A lysine sat in the middle of this site, on a short loop between helices, with a leucine just before it and a glutamate right after. It belonged to our target, the FAD assembly factor SdhE from a Gammaproteobacteria bacterium, and facing it was an antibody Fv. Every structure I describe, and every gain or loss, was estimated by computation rather than measured.

The target sequence: MQISKIKWRCRKGLRELDILLTYFVETEYDNLSYKEKDLFLELIDFDSQELFNILLGKEICDQKFLNLIKVIKKVYKLKLNE

The starting antibody: VH: EVQLEQSGAELMKPGASVKISCKATGYDIEDAAIEWIKQRPGHSLEWIGEIFALFGSAYYNEKVKGKVTFTADASSNTAYMQLSSLTSEDSAVYYCARRDQGEDYWGQGTTLTVSS VL: DIELTQSPATLSVTPGDSVSLSCRASQSVRNRLHWYQQKSHESPRLLIKYASTLASGIPSRFSGSGSGTDFTLSINSVETEDFGVYFCQQRYSTPATFGGGTKLDIK

Structure prediction before any mutation:
Amino acid sequence: MQISKIKWRCRKGLRELDILLTYFVETEYDNLSYKEKDLFLELIDFDSQELFNILLGKEICDQKFLNLIKVIKKVYKLKLNE
Amino acid sequence: EVQLEQSGAELMKPGASVKISCKATGYDIEDAAIEWIKQRPGHSLEWIGEIFALFGSAYYNEKVKGKVTFTADASSNTAYMQLSSLTSEDSAVYYCARRDQGEDYWGQGTTLTVSS
Amino acid sequence: DIELTQSPATLSVTPGDSVSLSCRASQSVRNRLHWYQQKSHESPRLLIKYASTLASGIPSRFSGSGSGTDFTLSINSVETEDFGVYFCQQRYSTPATFGGGTKLDIK
Repeated sequence: MQISKIKWRCRKGLRELDILLTYFVETEYDNLSYKEKDLFLELIDFDSQELFNILLGKEICDQKFLNLIKVIKKVYKLKLNE
Repeated sequence: EVQLEQSGAELMKPGASVKISCKATGYDIEDAAIEWIKQRPGHSLEWIGEIFALFGSAYYNEKVKGKVTFTADASSNTAYMQLSSLTSEDSAVYYCARRDQGEDYWGQGTTLTVSS
Repeated sequence: DIELTQSPATLSVTPGDSVSLSCRASQSVRNRLHWYQQKSHESPRLLIKYASTLASGIPSRFSGSGSGTDFTLSINSVETEDFGVYFCQQRYSTPATFGGGTKLDIK
């Protein structure tokens, strides 16, 4: 799947969520394994508010997503320290 | 192990401002929201709002809009709540709290007394 | 705002009794209803998450049930350490409101 199509799907309509997901796709998506890419695509198909709450620790999610969620946030934190 | 340590009790006069701190250890405050909860003596718990330190975004209960300001300092791993124009109605214990995968972490609470 | 109504306001029991505490929401909160215990001079402690799931480290004598608008916290064979105030909280919509509490007193 093309990066541009994935970036379009990352536009969930919530500012913080959109920034976080778009940055991750632009910088790290191509470095993911096939399994990790499939998990990411499943994750971004969540309802926007639900995904936002999960990323910010307010709601629980399936354990299979936990490492990916940590990486998505860590990648953005590293950008902020540039 | 996760801990939230709040600043000590405050005795304030009406009209003043106060800033309560919530220092995190065992996790990074940029990794999840920090929430603030008010409890007046003999009353229930009231959700005040939350801050997402990663973005500096704060969300407030409409009832406290204009009264309360949340900030965070990533370098000290500390969240802050400032209350302005204090009245006796602001006398309460204030808690900071965080959720992580269904687990709760609460600060020990900060008692604010506003007395003329 | 979603209102949570807890009943009874106070419940006096003898250790060993079994009790049920009610929480009713003004509109459906699905399973986003959580129960807390607060002892005097302490922070709230999470007991039940998502209506029925026991939180880490909480004794199995505590259980929760319900969905939508009607929720129950049950304590099987109350122990002396269980006396305190019990709050429900909904986290379905902002603001994440709490109920008024049920005080569990020794008889």

I number each chain sequentially, without an antibody numbering scheme, and call antibody residues heavy or light. That lysine, target K58, began in a salt bridge with heavy E50. Next door, target E59 and I60 met the light chain. Heavy F52, L54 and F55 lay across a largely hydrophobic surface, while heavy D28 and D31 paired with target K77. Each variant was made from, and compared with, the best design so far, which I call the parent.

## Variant 1: position 32 in both chains

We begin with heavy A32G and light R32K, for which predicted binding was stronger. The light-chain lysine kept the arginine's salt bridge to target E59 and also reached target E50, while heavy position 32 only grazed the target before and after. Better charge pairing was a plausible cause, though neither substitution was tested alone. Both were carried forward.

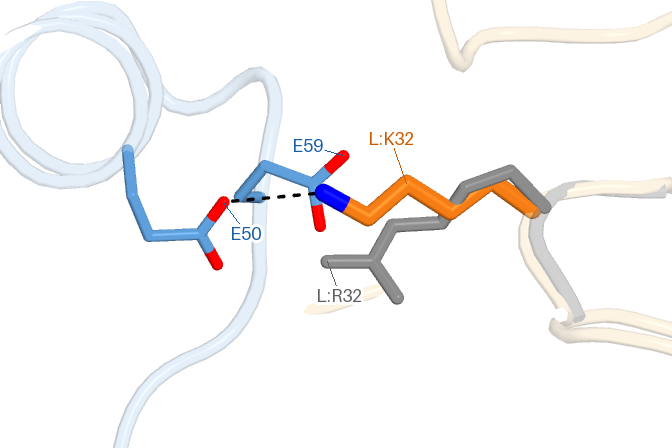
Light R32K beside target E50 and E59, with the old side chain gray, the new one orange and the target blue. In every panel, a dashed line is a polar contact in that particular model; some don't hold up in repeat predictions, and the text doesn't count them.

## Variant 2: heavy 28 and 57

Heavy D28A with heavy S57P was strongly disfavored by the calculation. The aspartate had formed a salt bridge with target K77, and the serine a hydrogen bond with target E16. Alanine and proline, lacking polar side chains, merely brushed those partners. Either loss could have mattered, and the parent stayed.

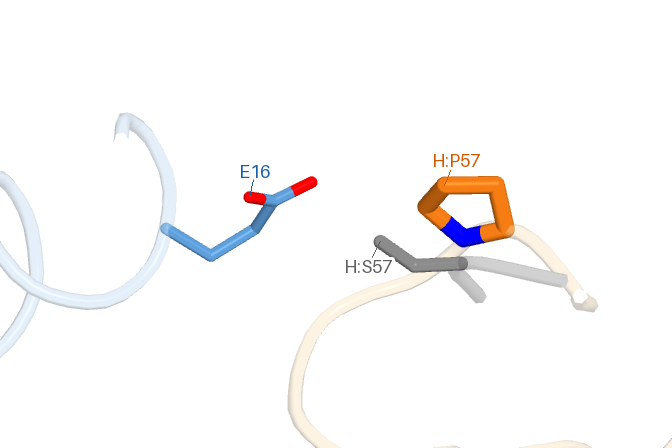
Heavy S57P beside target E16.

## Variant 3: across the heavy loops

Combining heavy D28Y, L54V and Q101N was predicted to be severely damaging. In the parent, heavy D28 paired with target K77, heavy L54 rested against target K73, Y76 and K77, and heavy Q101 hydrogen-bonded to the backbone of target C61. Lost charge or shorter reach may have hurt, but no reliable complex emerged to inspect.

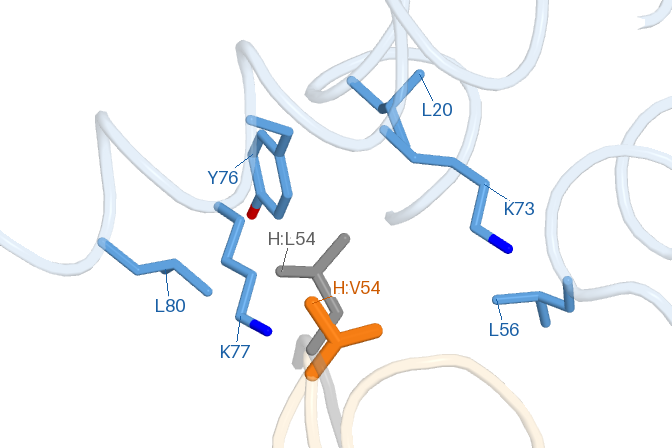
Heavy L54V near target K73, Y76 and K77.

## Variant 4: different rings

With heavy F52H, heavy Q101Y and light Y50W, predicted binding was far weaker. These substitutions replaced a phenylalanine lying on target F52 and L56, along with residues that hydrogen-bonded to the target loop from E59 to C61. The antibody could not be placed with confidence, so I cannot say which contacts survived.

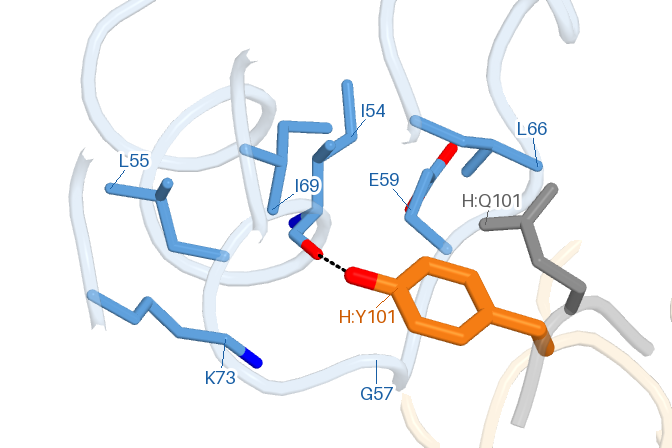
Heavy Q101Y near target G57, E59 and L66.

## Variant 5: heavy 54 and 57

The calculation strongly disfavored heavy L54Y together with heavy S57K. Both added bulk, one where leucine had met the helix carrying target Y76, the other where serine had bonded to target E16. You might expect lysine to suit that glutamate, but there was no dependable model to show such a pairing.

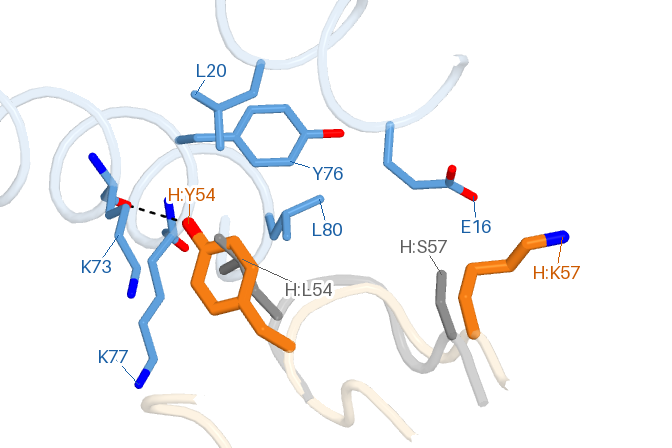
Heavy L54Y and S57K near target E16, Y76 and K77.

## Variant 6: heavy 99

Heavy R99W, on its own, gave weaker predicted binding. Tryptophan lay against target K58 as arginine had, but the surroundings shifted. Heavy Q101 gained a backbone hydrogen bond to target G57, while heavy A33 lost its backbone bond and packing with target L56. Perhaps the broad ring could be accommodated only at its neighbors' expense.

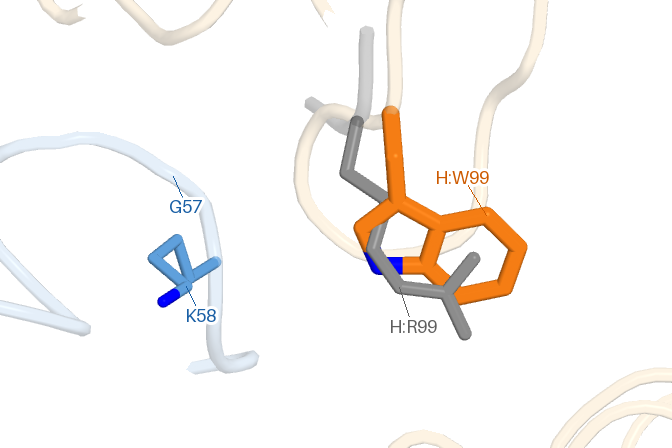
Heavy R99W beside target G57 and K58.

## Variant 7: light 50

Another single substitution, light Y50D, was predicted to be highly damaging. The tyrosine had covered target E59 and I60, hydrogen-bonding to the former and to the backbone of the latter. No trustworthy arrangement was found for aspartate. It probably gave up that fit while bringing negative charge toward a glutamate.

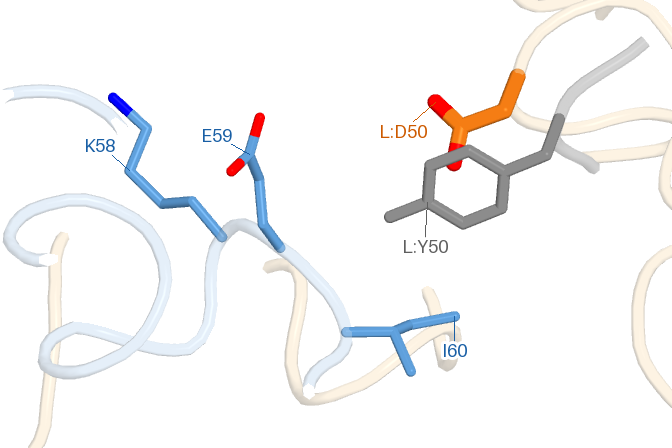
Light Y50D beside target K58, E59 and I60.

## Variant 8: heavy 54 and light 50

Heavy L54I plus light Y50R made predicted binding much weaker. Isoleucine kept target Y76 but lost target K73 and K77. Arginine touched target I60 without the tyrosine's hydrogen bonds and, despite its charge, made no salt bridge to target E59. Heavy A33 also let go of target L56, so several losses could have contributed.

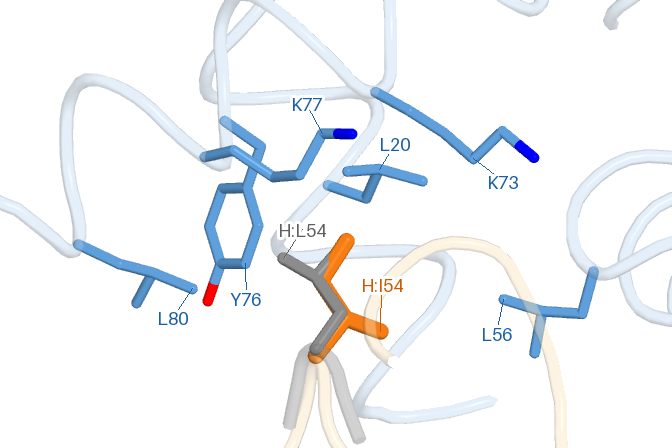
Heavy L54I near target K73, Y76 and K77.

## Variant 9: heavy 33, light 32 and 55

Heavy A33P, light K32E and light A55L were together heavily disfavored by the calculation. Proline, which has no backbone NH, lost the alanine's backbone hydrogen bond with target L56 and sat against target G57 and K58. Light E32 exchanged salt bridges to target E50 and E59 for a like charge near E59. Light position 55 had no lasting contact either way.

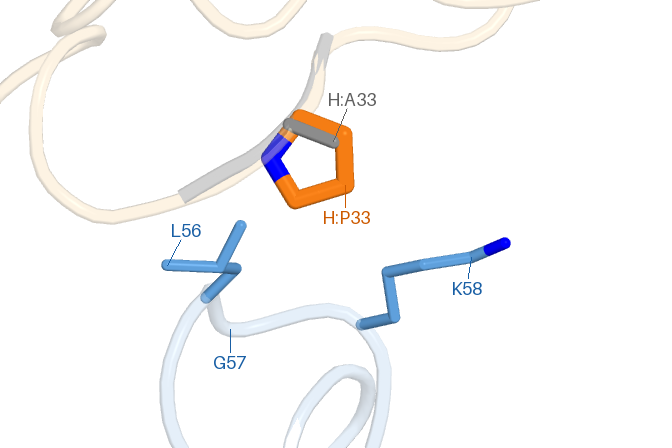
Heavy A33P beside target L56, G57 and K58.

## Variant 10: basic side chains

Next came heavy G32R, A33K and D100R, and predicted binding was far weaker. The original residues were short and lay near target L55, L56 and G57. Long, positive replacements may have crowded this stretch or repelled target K58, although without a credible complex that remained conjecture.

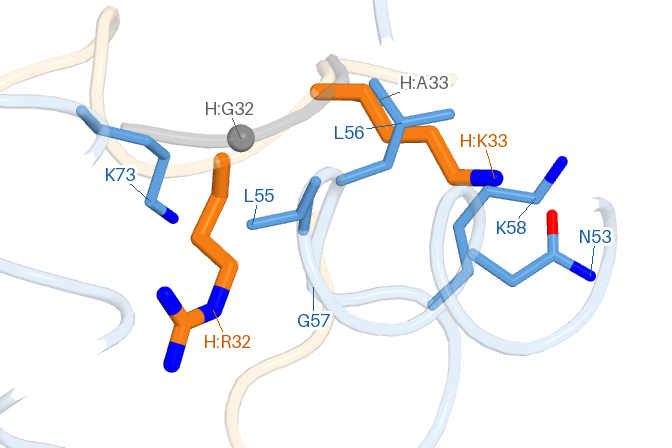
Heavy A33K and G32R laid onto the parent's pose, near target L55, L56, G57 and K58.

## Variant 11: heavy 101

Heavy Q101F was disfavored by the calculation. Phenylalanine still met target L66, but the glutamine's contact with target I60 and its hydrogen bond to the target C61 backbone were gone. Light K32 also lost its bridge to target E50. Exposed backbone here seemed to suit a polar partner.

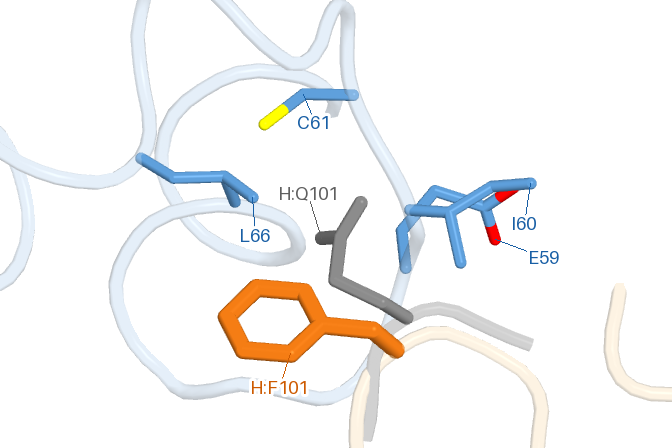
Heavy Q101F near target I60, C61 and L66.

## Variant 12: heavy 32 and 33

The pair heavy G32P and A33I was predicted to be very damaging. Proline made no persistent contact, and isoleucine leaned on target L56 and K58 without the alanine's backbone hydrogen bond. Nearby, heavy D31 lost its backbone bond to target K73, suggesting that this antibody loop no longer sat as before.

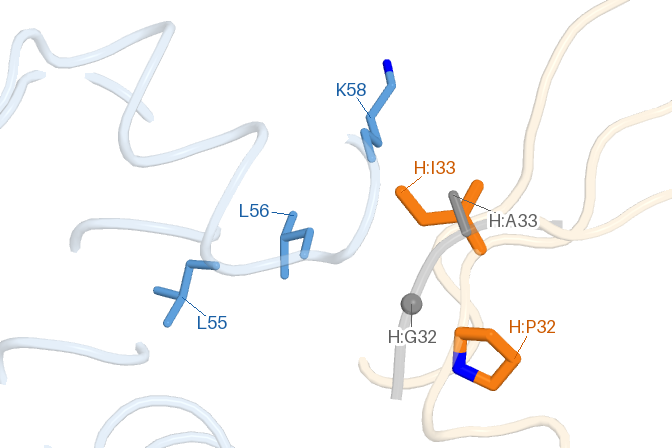
Heavy A33I and G32P beside target L55, L56 and K58.

## Variant 13: the second heavy loop

Predicted binding was much weaker with heavy F52M, L54G and F55L. The parent's side chains had together covered a patch including target I19, L20, F52, L56 and Y76. Removing the rings and the leucine side chain presumably left it poorly covered, but the modelled placement was too uncertain to confirm this.

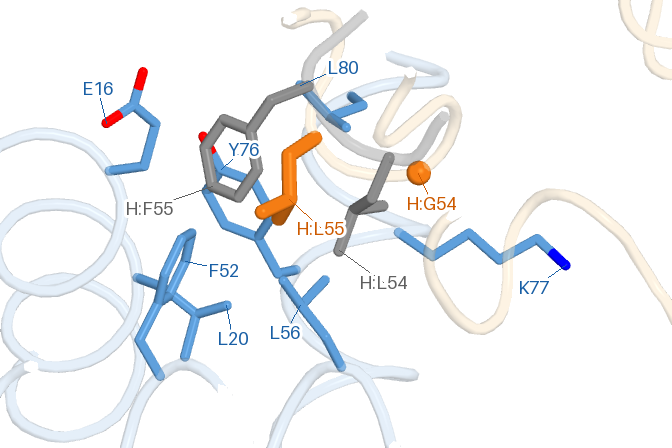
Heavy F55L and L54G near target L20, L56 and Y76.

## Variant 14: heavy 59

Heavy Y59R was predicted to be advantageous. The contacts did not explain why: the tyrosine's hydrogen bond to target E16 disappeared, and arginine sat near the like charge of target K58. Meanwhile, heavy A33 shifted its packing from target L56 to K58, and heavy F55 from target I19 to L56. This variant became the parent.

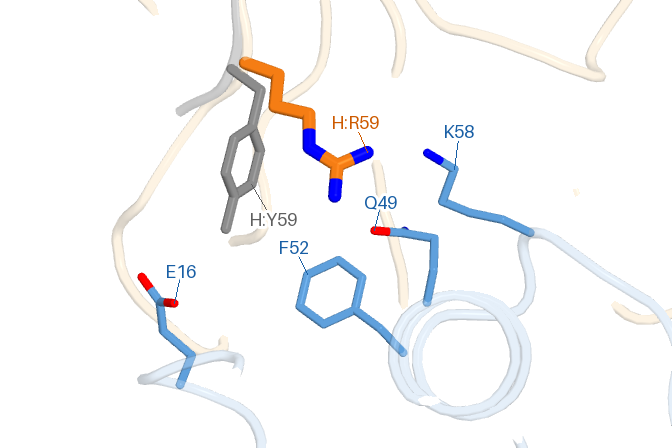
Heavy Y59R near target E16, F52 and K58.

## Variant 15: heavy 55 and light 50

For heavy F55I with light Y50N, predicted binding was weaker. Isoleucine kept target E16, L20 and Y76 and picked up I19, but lost target F52 and L56. Asparagine only skimmed target I60, with none of the tyrosine's hydrogen bonds. That fitted the earlier light Y50 variants, though the two effects could not be separated.

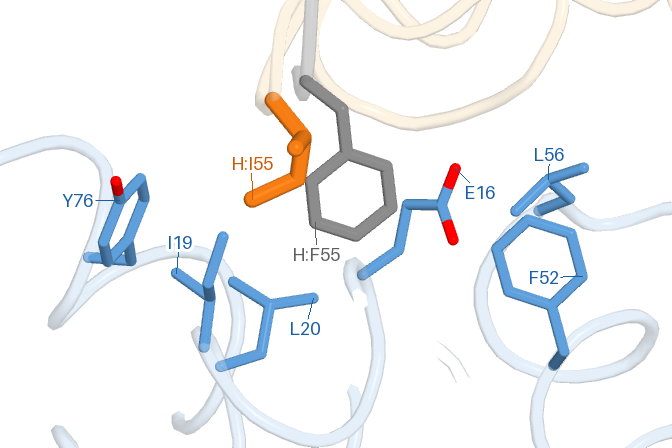
Heavy F55I near target E16, I19, L20 and Y76.

## Variant 16: heavy 52, light 92 and 96

Heavy F52V, light Y92S and light A96Y were favored by the calculation. Where alanine had made no lasting contact, light Y96 lay against target K58 and hydrogen-bonded to it. Valine kept target L56 but gave up target F52, and light position 92 remained without a steady partner. A tyrosine can suit both the carbon chain and the charged tip of lysine, which may explain the gain, but it was not tested alone. All three substitutions were carried forward.

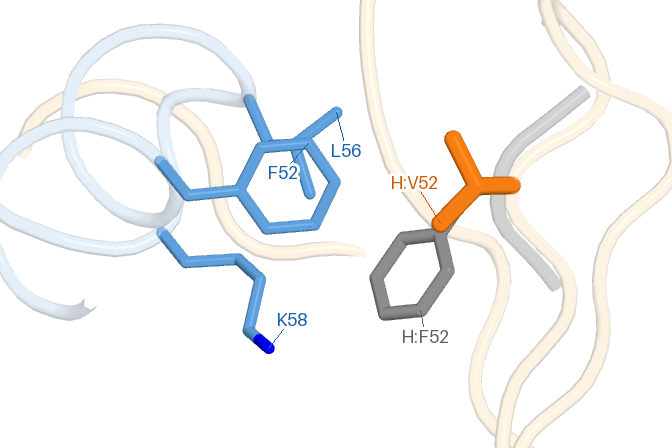
Heavy F52V beside target F52, L56 and K58.

## Variant 17: heavy 54

Heavy L54F was predicted to be damaging. The ring kept the leucine's contacts with target Y76 and K77 and added target L20, L56 and K73. Elsewhere, however, heavy E30 lost target K77, heavy Q101 lost target L66, and light R91 came near the like charge of target K58. The extra local packing may have cost the wider fit.

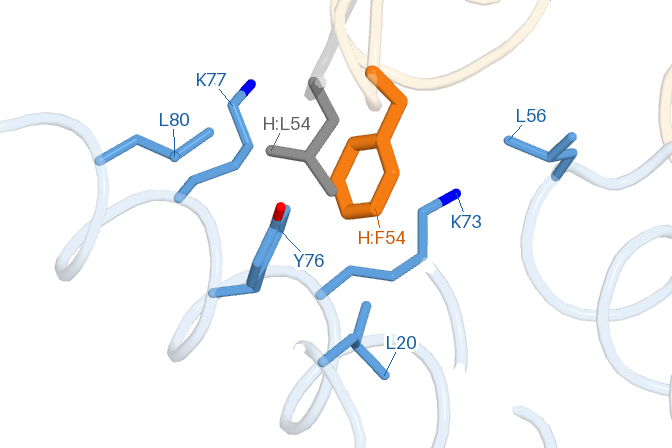
Heavy L54F near target L20, L56, K73, Y76 and K77.

## What the predictions favored

The best design was variant 16, carrying heavy A32G, F52V and Y59R and light R32K, Y92S and A96Y. Its predicted binding was far stronger than the starting antibody's, and its interface was modelled with confidence.

Its sequence: VH: EVQLEQSGAELMKPGASVKISCKATGYDIEDGAIEWIKQRPGHSLEWIGEIVALFGSARYNEKVKGKVTFTADASSNTAYMQLSSLTSEDSAVYYCARRDQGEDYWGQGTTLTVSS VL: DIELTQSPATLSVTPGDSVSLSCRASQSVRNKLHWYQQKSHESPRLLIKYASTLASGIPSRFSGSGSGTDFTLSINSVETEDFGVYFCQQRSSTPYTFGGGTKLDIK

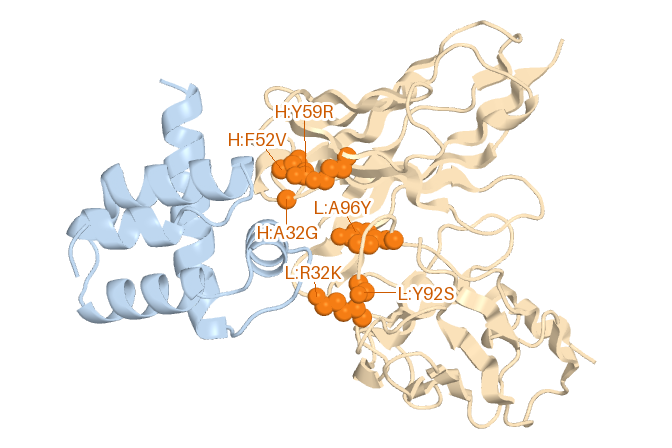
The final complex, with the target pale blue, the antibody pale orange and side chains that differ from the start as orange spheres.

So what did this target want? Along its loop, the predictions favored complementary charges and tyrosines: heavy E50 and light Y96 for target K58, light K32 for target E50 and E59, and light Y50 over target E59 and I60. They also preferred glutamine at heavy 101 and arginine at heavy 99 to the aromatics tried there.

On the helices, they favored hydrophobic cover, with leucine at heavy 54 and phenylalanine at heavy 55, while valine sufficed at heavy 52 in the final combination. Polar partners framed that patch. Heavy D28 and D31 paired with target K77, and target E16 took a hydrogen bond from heavy S57 and, in the final model, a salt bridge from heavy R59.

The clearest things to avoid, because each was tested alone, were aspartate at light 50 and large rings at heavy 54, 99 or 101. From combined substitutions, and so less certainly, the predictions also disfavored proline or bulk at heavy 32, 33 and 57, and an acid at light 32.